Designing a nanobody against a Pseudomonas DUF1353 domain-containing protein

Target, the DUF1353 domain-containing protein: MAFHSDLVLRQSPTSRRWELAESLRYLTRDNRWAVVPAGYPASIVGPAPIVRAVILHRYLYAHLAQVFSKTEADRIFYRALQEGEVSRPVACAMWFGARVIGRCTWKRAGWAKRA

Starting nanobody, numbered sequentially along the chain: EVQLVESGGGLVQPGGSLRLSCAASGRTYGIYLIGWFRQAPGQEREFVALIIWNTGITDYSDSAKGRFTISRDNAKNTVYLQMNSLKPEDTGVYFCAAQLYYGTSGTYWGQGTQVTVSS

This is the structural model for those sequences.
Amino acid sequence: MAFHSDLVLRQSPTSRRWELAESLRYLTRDNRWAVVPAGYPASIVGPAPIVRAVILHRYLYAHLAQVFSKTEADRIFYRALQEGEVSRPVACAMWFGARVIGRCTWKRAGWAKRA
Amino acid sequence: EVQLVESGGGLVQPGGSLRLSCAASGRTYGIYLIGWFRQAPGQEREFVALIIWNTGITDYSDSAKGRFTISRDNAKNTVYLQMNSLKPEDTGVYFCAAQLYYGTSGTYWGQGTQVTVSS
């Protein structure tokens, strides 16, 4: 199993938005860790398998662009959905959206983190 | 190419404490995170704690939380694992691992240091 932590959410006392109460840890097939720290915002509401995959994917784009390429991040996204037993048509559609639309999101986040 | 050397393992009574060290050398600027893992005989290697190199953000397994503390000494390129309230189930070989940014080799592992907790 690639997820090595449960999805635990809390409501932020300052922003009142939902955020991770505990870190979300993901181990790739080539044995690399992606760690989303506690406090990272949950941007959607829905079934836990979809919410955790979306949180992980957004964090990969915004903060781990130097660790994982966009292609890897989108692959991780698809595999995270599969582990949560998201139906194949839904997972493919979400992956396709990430491949096409996520290029714009990736550039903004990655560009802001380039030093 | 990053080299990791663990030290500080040993034999301790239940309830005791140990501090493990992981000294990193080589191209340390390419490190994304350092983690501690442990392996008991006949079991798979399990995650204990990690620290993100550039931010200092830490995370712990459920078994380590509240008892273990991971920290980094930037001046010495050394990561520490302070282990308090040790239990016999903490016995095993403790490994330090460094994960690098993409475009380089994957994960580097140290050789391990033995921790034994027994009465």
């Amino acid at each position: 199993m690639a997820f090595h932590s449960d999805l635990v959410l809390r409501q932020s006392p300052t922003s009142r938005r939902w955020e991770l109460a505990e870190s979300l840890r993901y181990l790739t097939r080539d044995n690399r860790w992606a760690v989303v720290p506690a406090g990272y915002p949950a941007s959607i509401v829905g079934p836990a398998p979809i919410v955790r995959a979306v949180i992980l994917h957004r964090y990969l784009y915004a903060h781990l662009a130097q660790v994982f390429s966009k292609t890897e991040a989108d692959r991780i996204f698809y595999r995270a959905l599969q582990e949560g037993e998201v139906s194949r048509p839904v997972a493919c559609a979400m992956w396709f959206g990430a491949r096409v639309i996520g290029r714009c999101t990736w550039k903004r986040a990655g560009w802001a983190k380039r030093a | 190419e990053v080299q990791l050397v663990e030290s500080g393992g040993g034999l301790v009574q239940p309830g005791g404490s140990l501090r493990l060290s992981c000294a990193a050398s080589g191209r340390t600027y390419g490190i994304y995170l350092i983690g501690w893992f442990r392996q008991a005989p006949g079991q798979e290697r399990e995650f204990v704690a990690l620290i993100i190199w550039n931010t200092g953000i830490t995370d712990y397994s459920d078994s380590a939380k509240g008892r273990f503390t991971i920290s980094r000494d930037n001046a010495k390129n050394t990561v520490y694992l302070q282990m308090n309230s040790l239990k016999p189930e903490d016995t095993g070989v403790y490994f330090c691992a460094a994960q690098l940014y993409y475009g380089t080799s994957g994960t580097y592992w140290g050789q391990g240091t033995q921790v034994t907790v027994s009465s």

All structures and binding effects here are computed, and experiments would be needed to confirm them.

Variant 1. The nanobody's Ile57, in CDR2, only grazes target Pro37. What does tryptophan in place of Ile57 do?

Prediction: The effect is negative, so the starting nanobody remains the parent sequence, the best design so far. No reliable complex emerges, perhaps because the double ring is hard to accommodate.

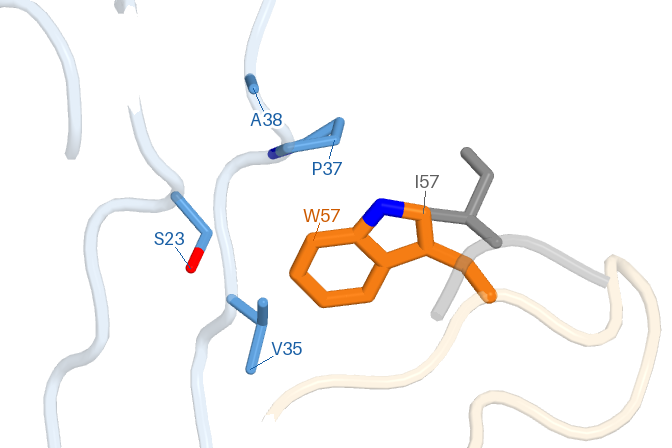
Tryptophan in place of Ile57 near target Pro37 and Ala38, with the old side chain gray, the new one orange and target residues blue. The close-ups each come from a single predicted structure, whose polar contacts are dashed; the text follows the consensus of the predictions, so the two can differ.

Variant 2. In CDR3, Tyr102 rests against target Gln66 and Val67 and shares a backbone hydrogen bond with Gln66. How does phenylalanine in place of Tyr102 fare?

Prediction: By the model, this variant is less likely to bind. Its placement is uncertain, leaving no contacts to explain the cost of removing a hydroxyl.

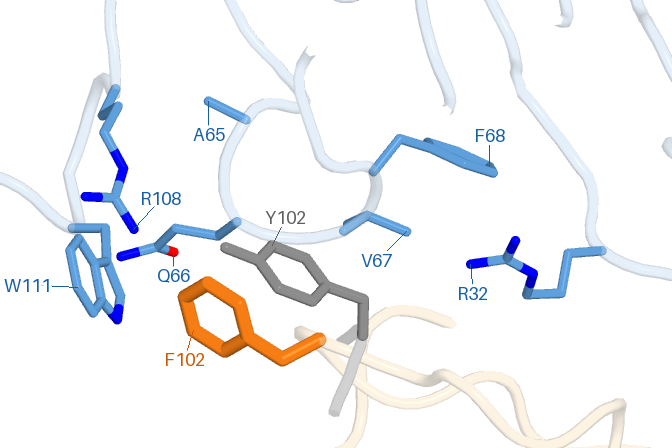
Phenylalanine in place of Tyr102, near target Gln66 and Val67.

Variant 3. Neighboring Tyr101 also lies against target Gln66 and Val67. What happens with lysine in place of Tyr101?

Prediction: Predicted binding is improved, and Lys101 joins the parent sequence. Lysine keeps the Gln66 contact, while the backbone of framework Tyr60 gains a hydrogen bond to target Arg25. A flexible side chain may let the nanobody settle differently.

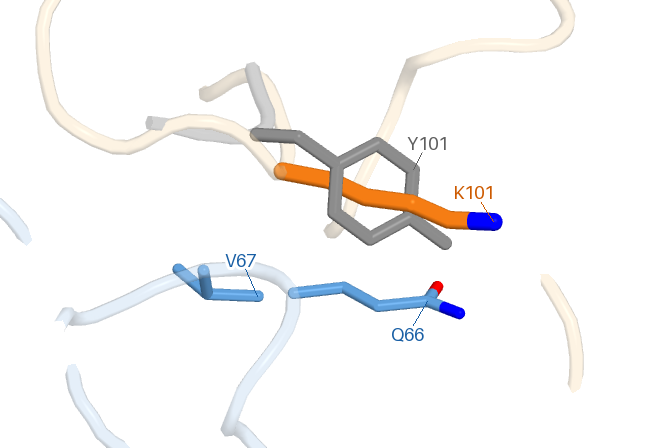
Lysine in place of Tyr101, near target Gln66 and Val67.

Variant 4. In CDR1, Tyr32 touches target Leu64 and Val67 and hydrogen-bonds to the backbone of target Val35. What about phenylalanine in place of Tyr32?

Prediction: The substitution is computed to be strongly unfavorable. The model finds no dependable binding arrangement. Phenylalanine keeps the ring but lacks the hydroxyl, suggesting that the hydrogen bond matters.

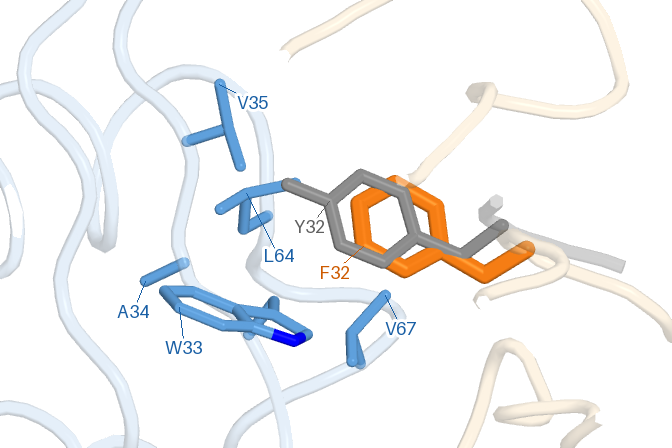
Phenylalanine in place of Tyr32, near target Val35, Leu64 and Val67.

Variant 5. Leu50, in CDR2, makes a nonpolar contact with target Val35. What follows from glycine in place of Leu50?

Prediction: Predicted binding is greatly reduced, with no convincing complex. Removing the side chain probably leaves a gap beside Val35 and may loosen the nanobody's backbone.

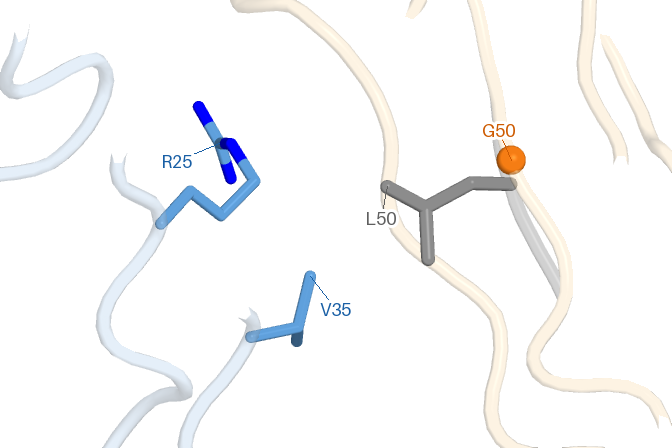
Glycine in place of Leu50, near target Arg25 and Val35.

Variant 6. In CDR3, Leu100 brushes target Val67, and Tyr102 retains its backbone bond with target Gln66. What does phenylalanine in place of both Leu100 and Tyr102 do?

Prediction: Predicted binding is essentially unchanged, and neither substitution is kept. Phe100 still only skims Val67, while Phe102 preserves the bond and leans on Gln66, apparently adding little.

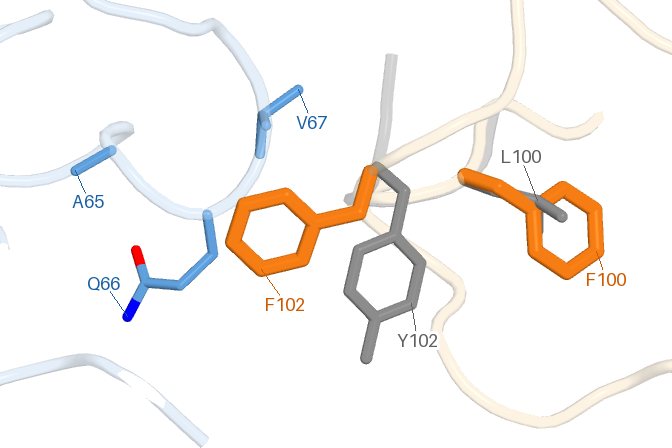
Phenylalanine in place of Leu100 and Tyr102, near target Gln66 and Val67.

Variant 7. The nanobody's Lys101 lies along target Gln66. How does arginine in place of Lys101 compare?

Prediction: The computed effect is negative. Arginine touches target Val67 instead, and the nanobody's Tyr102 loses its backbone bond with Gln66. Since the charge is the same, arginine's broader tip may be responsible.

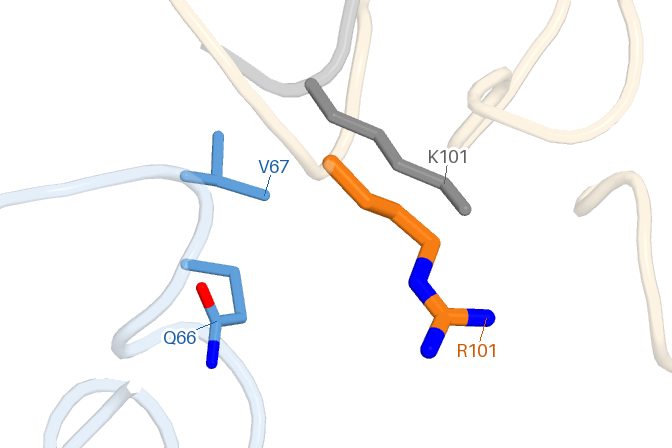
Arginine in place of Lys101, near target Gln66 and Val67.

Variant 8. The nanobody's Tyr102 meets target Gln66 backbone to backbone. With Lys101 now present, what does phenylalanine in place of Tyr102 do alone?

Prediction: The variant is about as likely to bind as the parent sequence, by the model, and is not retained. The ring contacts Gln66, but the backbone bond is absent. This substitution was unfavorable beside Tyr101, so its effect appears to depend on its neighbor.

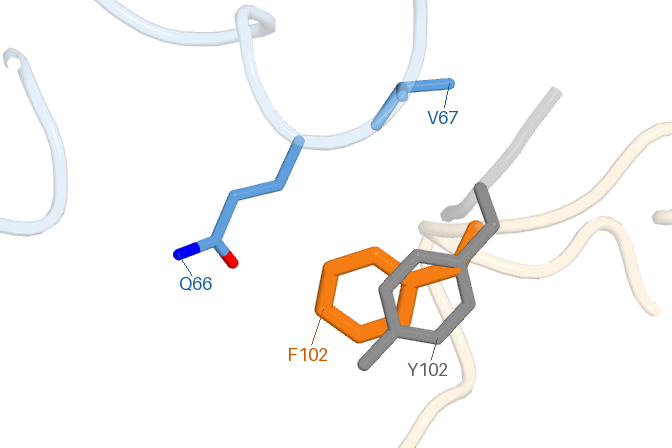
Phenylalanine in place of Tyr102, near target Gln66 and Val67.

Variant 9. The nanobody's Leu50 touches target Val35, and its Tyr102 bonds with target Gln66. What if alanine in place of Leu50 accompanies lysine in place of Tyr102?

Prediction: Together they are computed to be very unfavorable, and the nanobody cannot be placed reliably. The earlier glycine result makes the shortening of Leu50 a plausible cause, though neither substitution is isolated here.

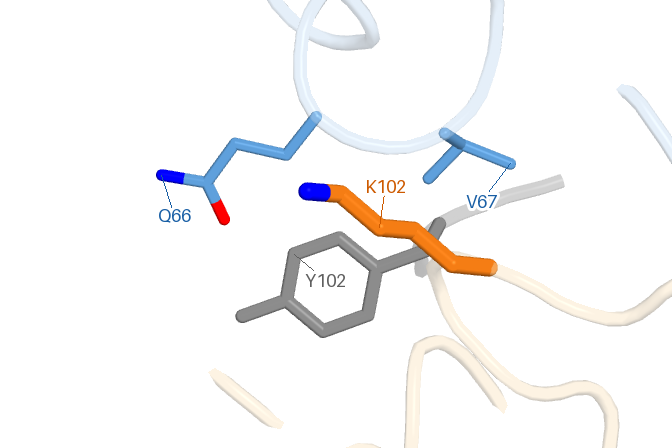
Lysine in place of Tyr102, near target Gln66 and Val67.

Variant 10. The bond from the nanobody's Tyr102 to target Gln66 uses only backbone atoms. What happens with glycine in place of Tyr102?

Prediction: Predicted binding is reduced. That bond survives, but framework Phe47 loses contact with target Trp33, and framework Tyr60 loses its bond to target Arg25. Glycine may loosen CDR3 and shift how the nanobody sits.

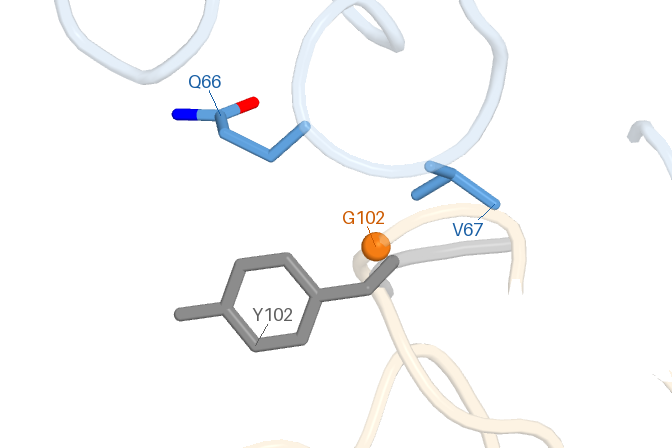
Glycine in place of Tyr102, near target Gln66 and Val67.

Variant 11. Thr107, in CDR3, makes only glancing contact with target Asn31 and Arg32. What about methionine in place of Thr107?

Prediction: The predicted effect is positive, and Met107 is carried forward. Methionine reaches target Trp33. Its long nonpolar side chain likely suits that aromatic surface, outweighing the accompanying loss of the backbone bond between nanobody Tyr102 and target Gln66.

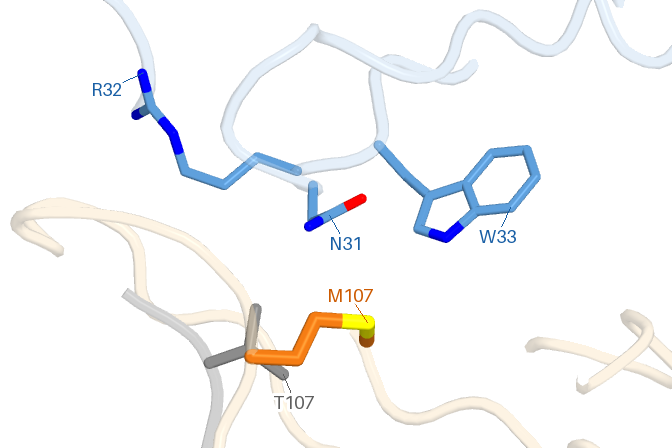
Methionine in place of Thr107, near target Asn31, Arg32 and Trp33.

Variant 12. Asp59, in CDR2, forms a salt bridge with target Arg25. Gln99, in CDR3, lies against target Arg32 and Trp33 and hydrogen-bonds to the latter's backbone. How does tyrosine in place of both Asp59 and Gln99 fare?

Prediction: By the model, binding is far less likely, and no trustworthy complex results. Bulky rings probably disrupt these polar interactions, but the share of each substitution is unknown.

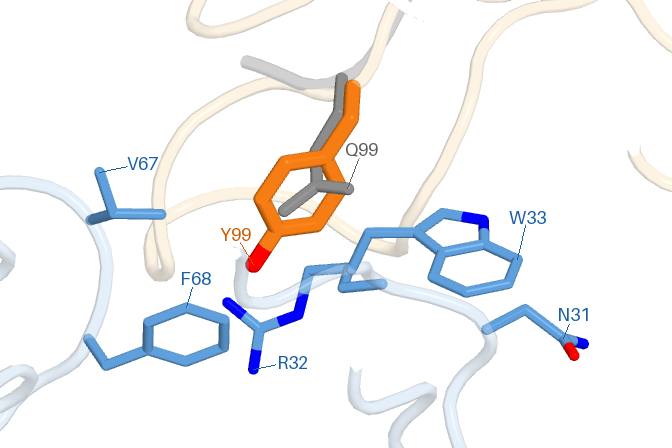
Tyrosine in place of Gln99, overlaid on the parent's pose near target Arg32 and Trp33.

Variant 13. In CDR3, Lys101 now touches target Val67, and Gly106 shares a backbone hydrogen bond with target Asp30. What comes of tyrosine in place of Lys101 with asparagine in place of Gly106?

Prediction: Predicted binding is sharply reduced. Tyr101 contacts target Gln66 and Val67, while Asn106 has no lasting partner. The loop may need glycine's backbone freedom to reach Asp30, but undoing the favorable lysine substitution could also contribute.

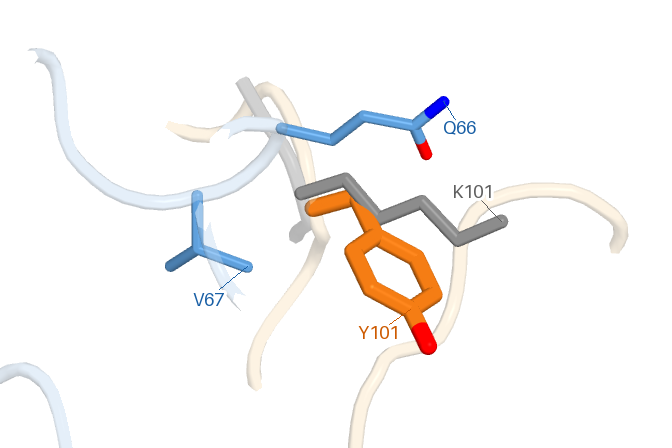
Tyrosine in place of Lys101, near target Gln66 and Val67.

Variant 14. Gly30, in CDR1, has no consistent target contact, and the nanobody's Ile57 now rests on target Pro37. What do serine in place of Gly30 and tyrosine in place of Ile57 do?

Prediction: The pair is computed to be favorable, and both enter the parent sequence. Tyr57 lies against target Ser23 and Pro37 and hydrogen-bonds to the backbone of target Ala38, while the nanobody's Asp59 gains a bond to Ser23. Ser30 remains unengaged, so tyrosine is the likelier contributor, although it is not tested alone.

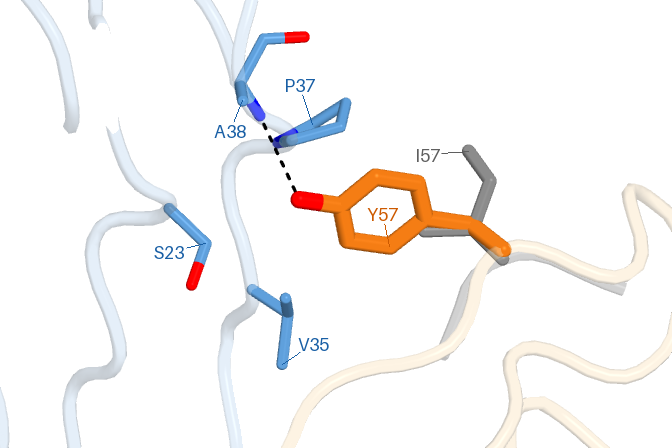
Tyrosine in place of Ile57, near target Ser23, Pro37 and Ala38.

Variant 15. The nanobody's Tyr57 spans target Ser23, Pro37 and Ala38. What happens with glutamate in place of Tyr57?

Prediction: The computed effect is strongly negative. Glutamate keeps only the Pro37 contact, and framework Tyr60 loses its bond to target Arg25. A carboxylate probably replaces neither the ring's broad surface nor the hydroxyl's ability to donate a hydrogen bond.

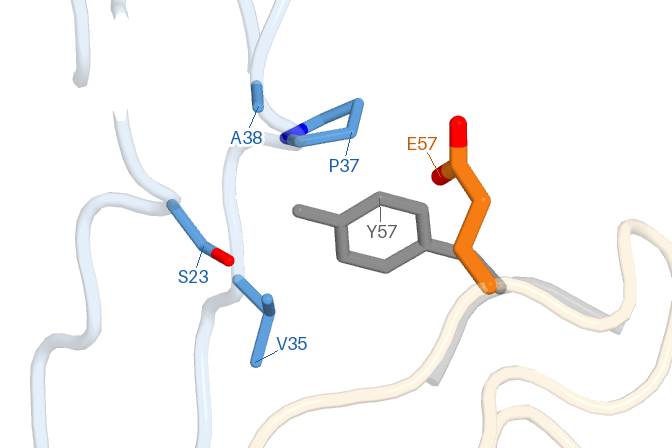
Glutamate in place of Tyr57, near target Ser23, Pro37 and Ala38.

Variant 16. In the current parent sequence, Tyr102 again touches target Gln66 and bonds with its backbone. How does asparagine in place of Tyr102 compare?

Prediction: The substitution is computed to be roughly neutral, and tyrosine stays. Asparagine keeps just the backbone bond, suggesting that the ring is dispensable in this setting.

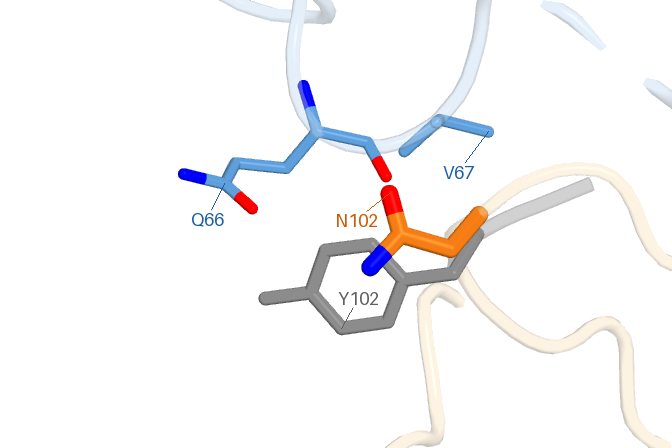
Asparagine in place of Tyr102, near target Gln66 and Val67.

Variant 17. The nanobody's Tyr57 engages target Ser23, Pro37 and Ala38, and its Gly106 bonds with target Asp30. What about lysine in place of Tyr57 with valine in place of Gly106?

Prediction: This variant is much less likely to bind, by the model. Neither new residue holds a target contact, and the nanobody's Asp59 loses its bond to target Ser23. Either substitution, or both, could be responsible.

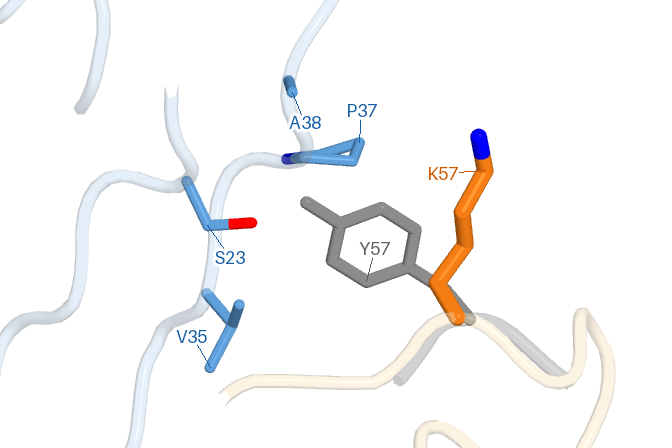
Lysine in place of Tyr57, near target Ser23, Pro37 and Ala38.

The best design is variant 14, which carries Ser30, Tyr57, Lys101 and Met107. Its predicted binding is greatly improved over the start, and its interface is modelled with confidence.

Final nanobody: EVQLVESGGGLVQPGGSLRLSCAASGRTYSIYLIGWFRQAPGQEREFVALIIWNTGYTDYSDSAKGRFTISRDNAKNTVYLQMNSLKPEDTGVYFCAAQLKYGTSGMYWGQGTQVTVSS

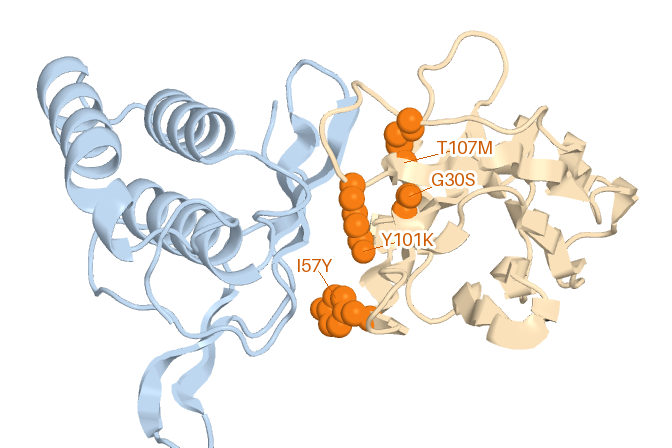
The final complex, with the target pale blue, the nanobody pale orange and side chains that differ from the start as orange spheres.

The predictions favor a binder that covers target Trp33 and Val35 with nonpolar side chains: Phe37, Phe47 and Met107 on the tryptophan, and Leu50 and Ile52 on the valine. Around them, the binder's Tyr32, Tyr57, Gln99 and Gly106 hydrogen-bond to the target's backbone, and its Asp59 pairs with target Arg25. The evidence for keeping Asp59, Gln99 and Gly106 comes from their contacts and from paired substitutions only.

Beside target Gln66 and Val67, the model prefers lysine to tyrosine or arginine at binder position 101, and with that lysine present, position 102 tolerates tyrosine, phenylalanine or asparagine. The predictions argue against removing the binder's Tyr32 hydroxyl, shrinking Leu50, putting glycine at 102, or putting tryptophan or glutamate at 57.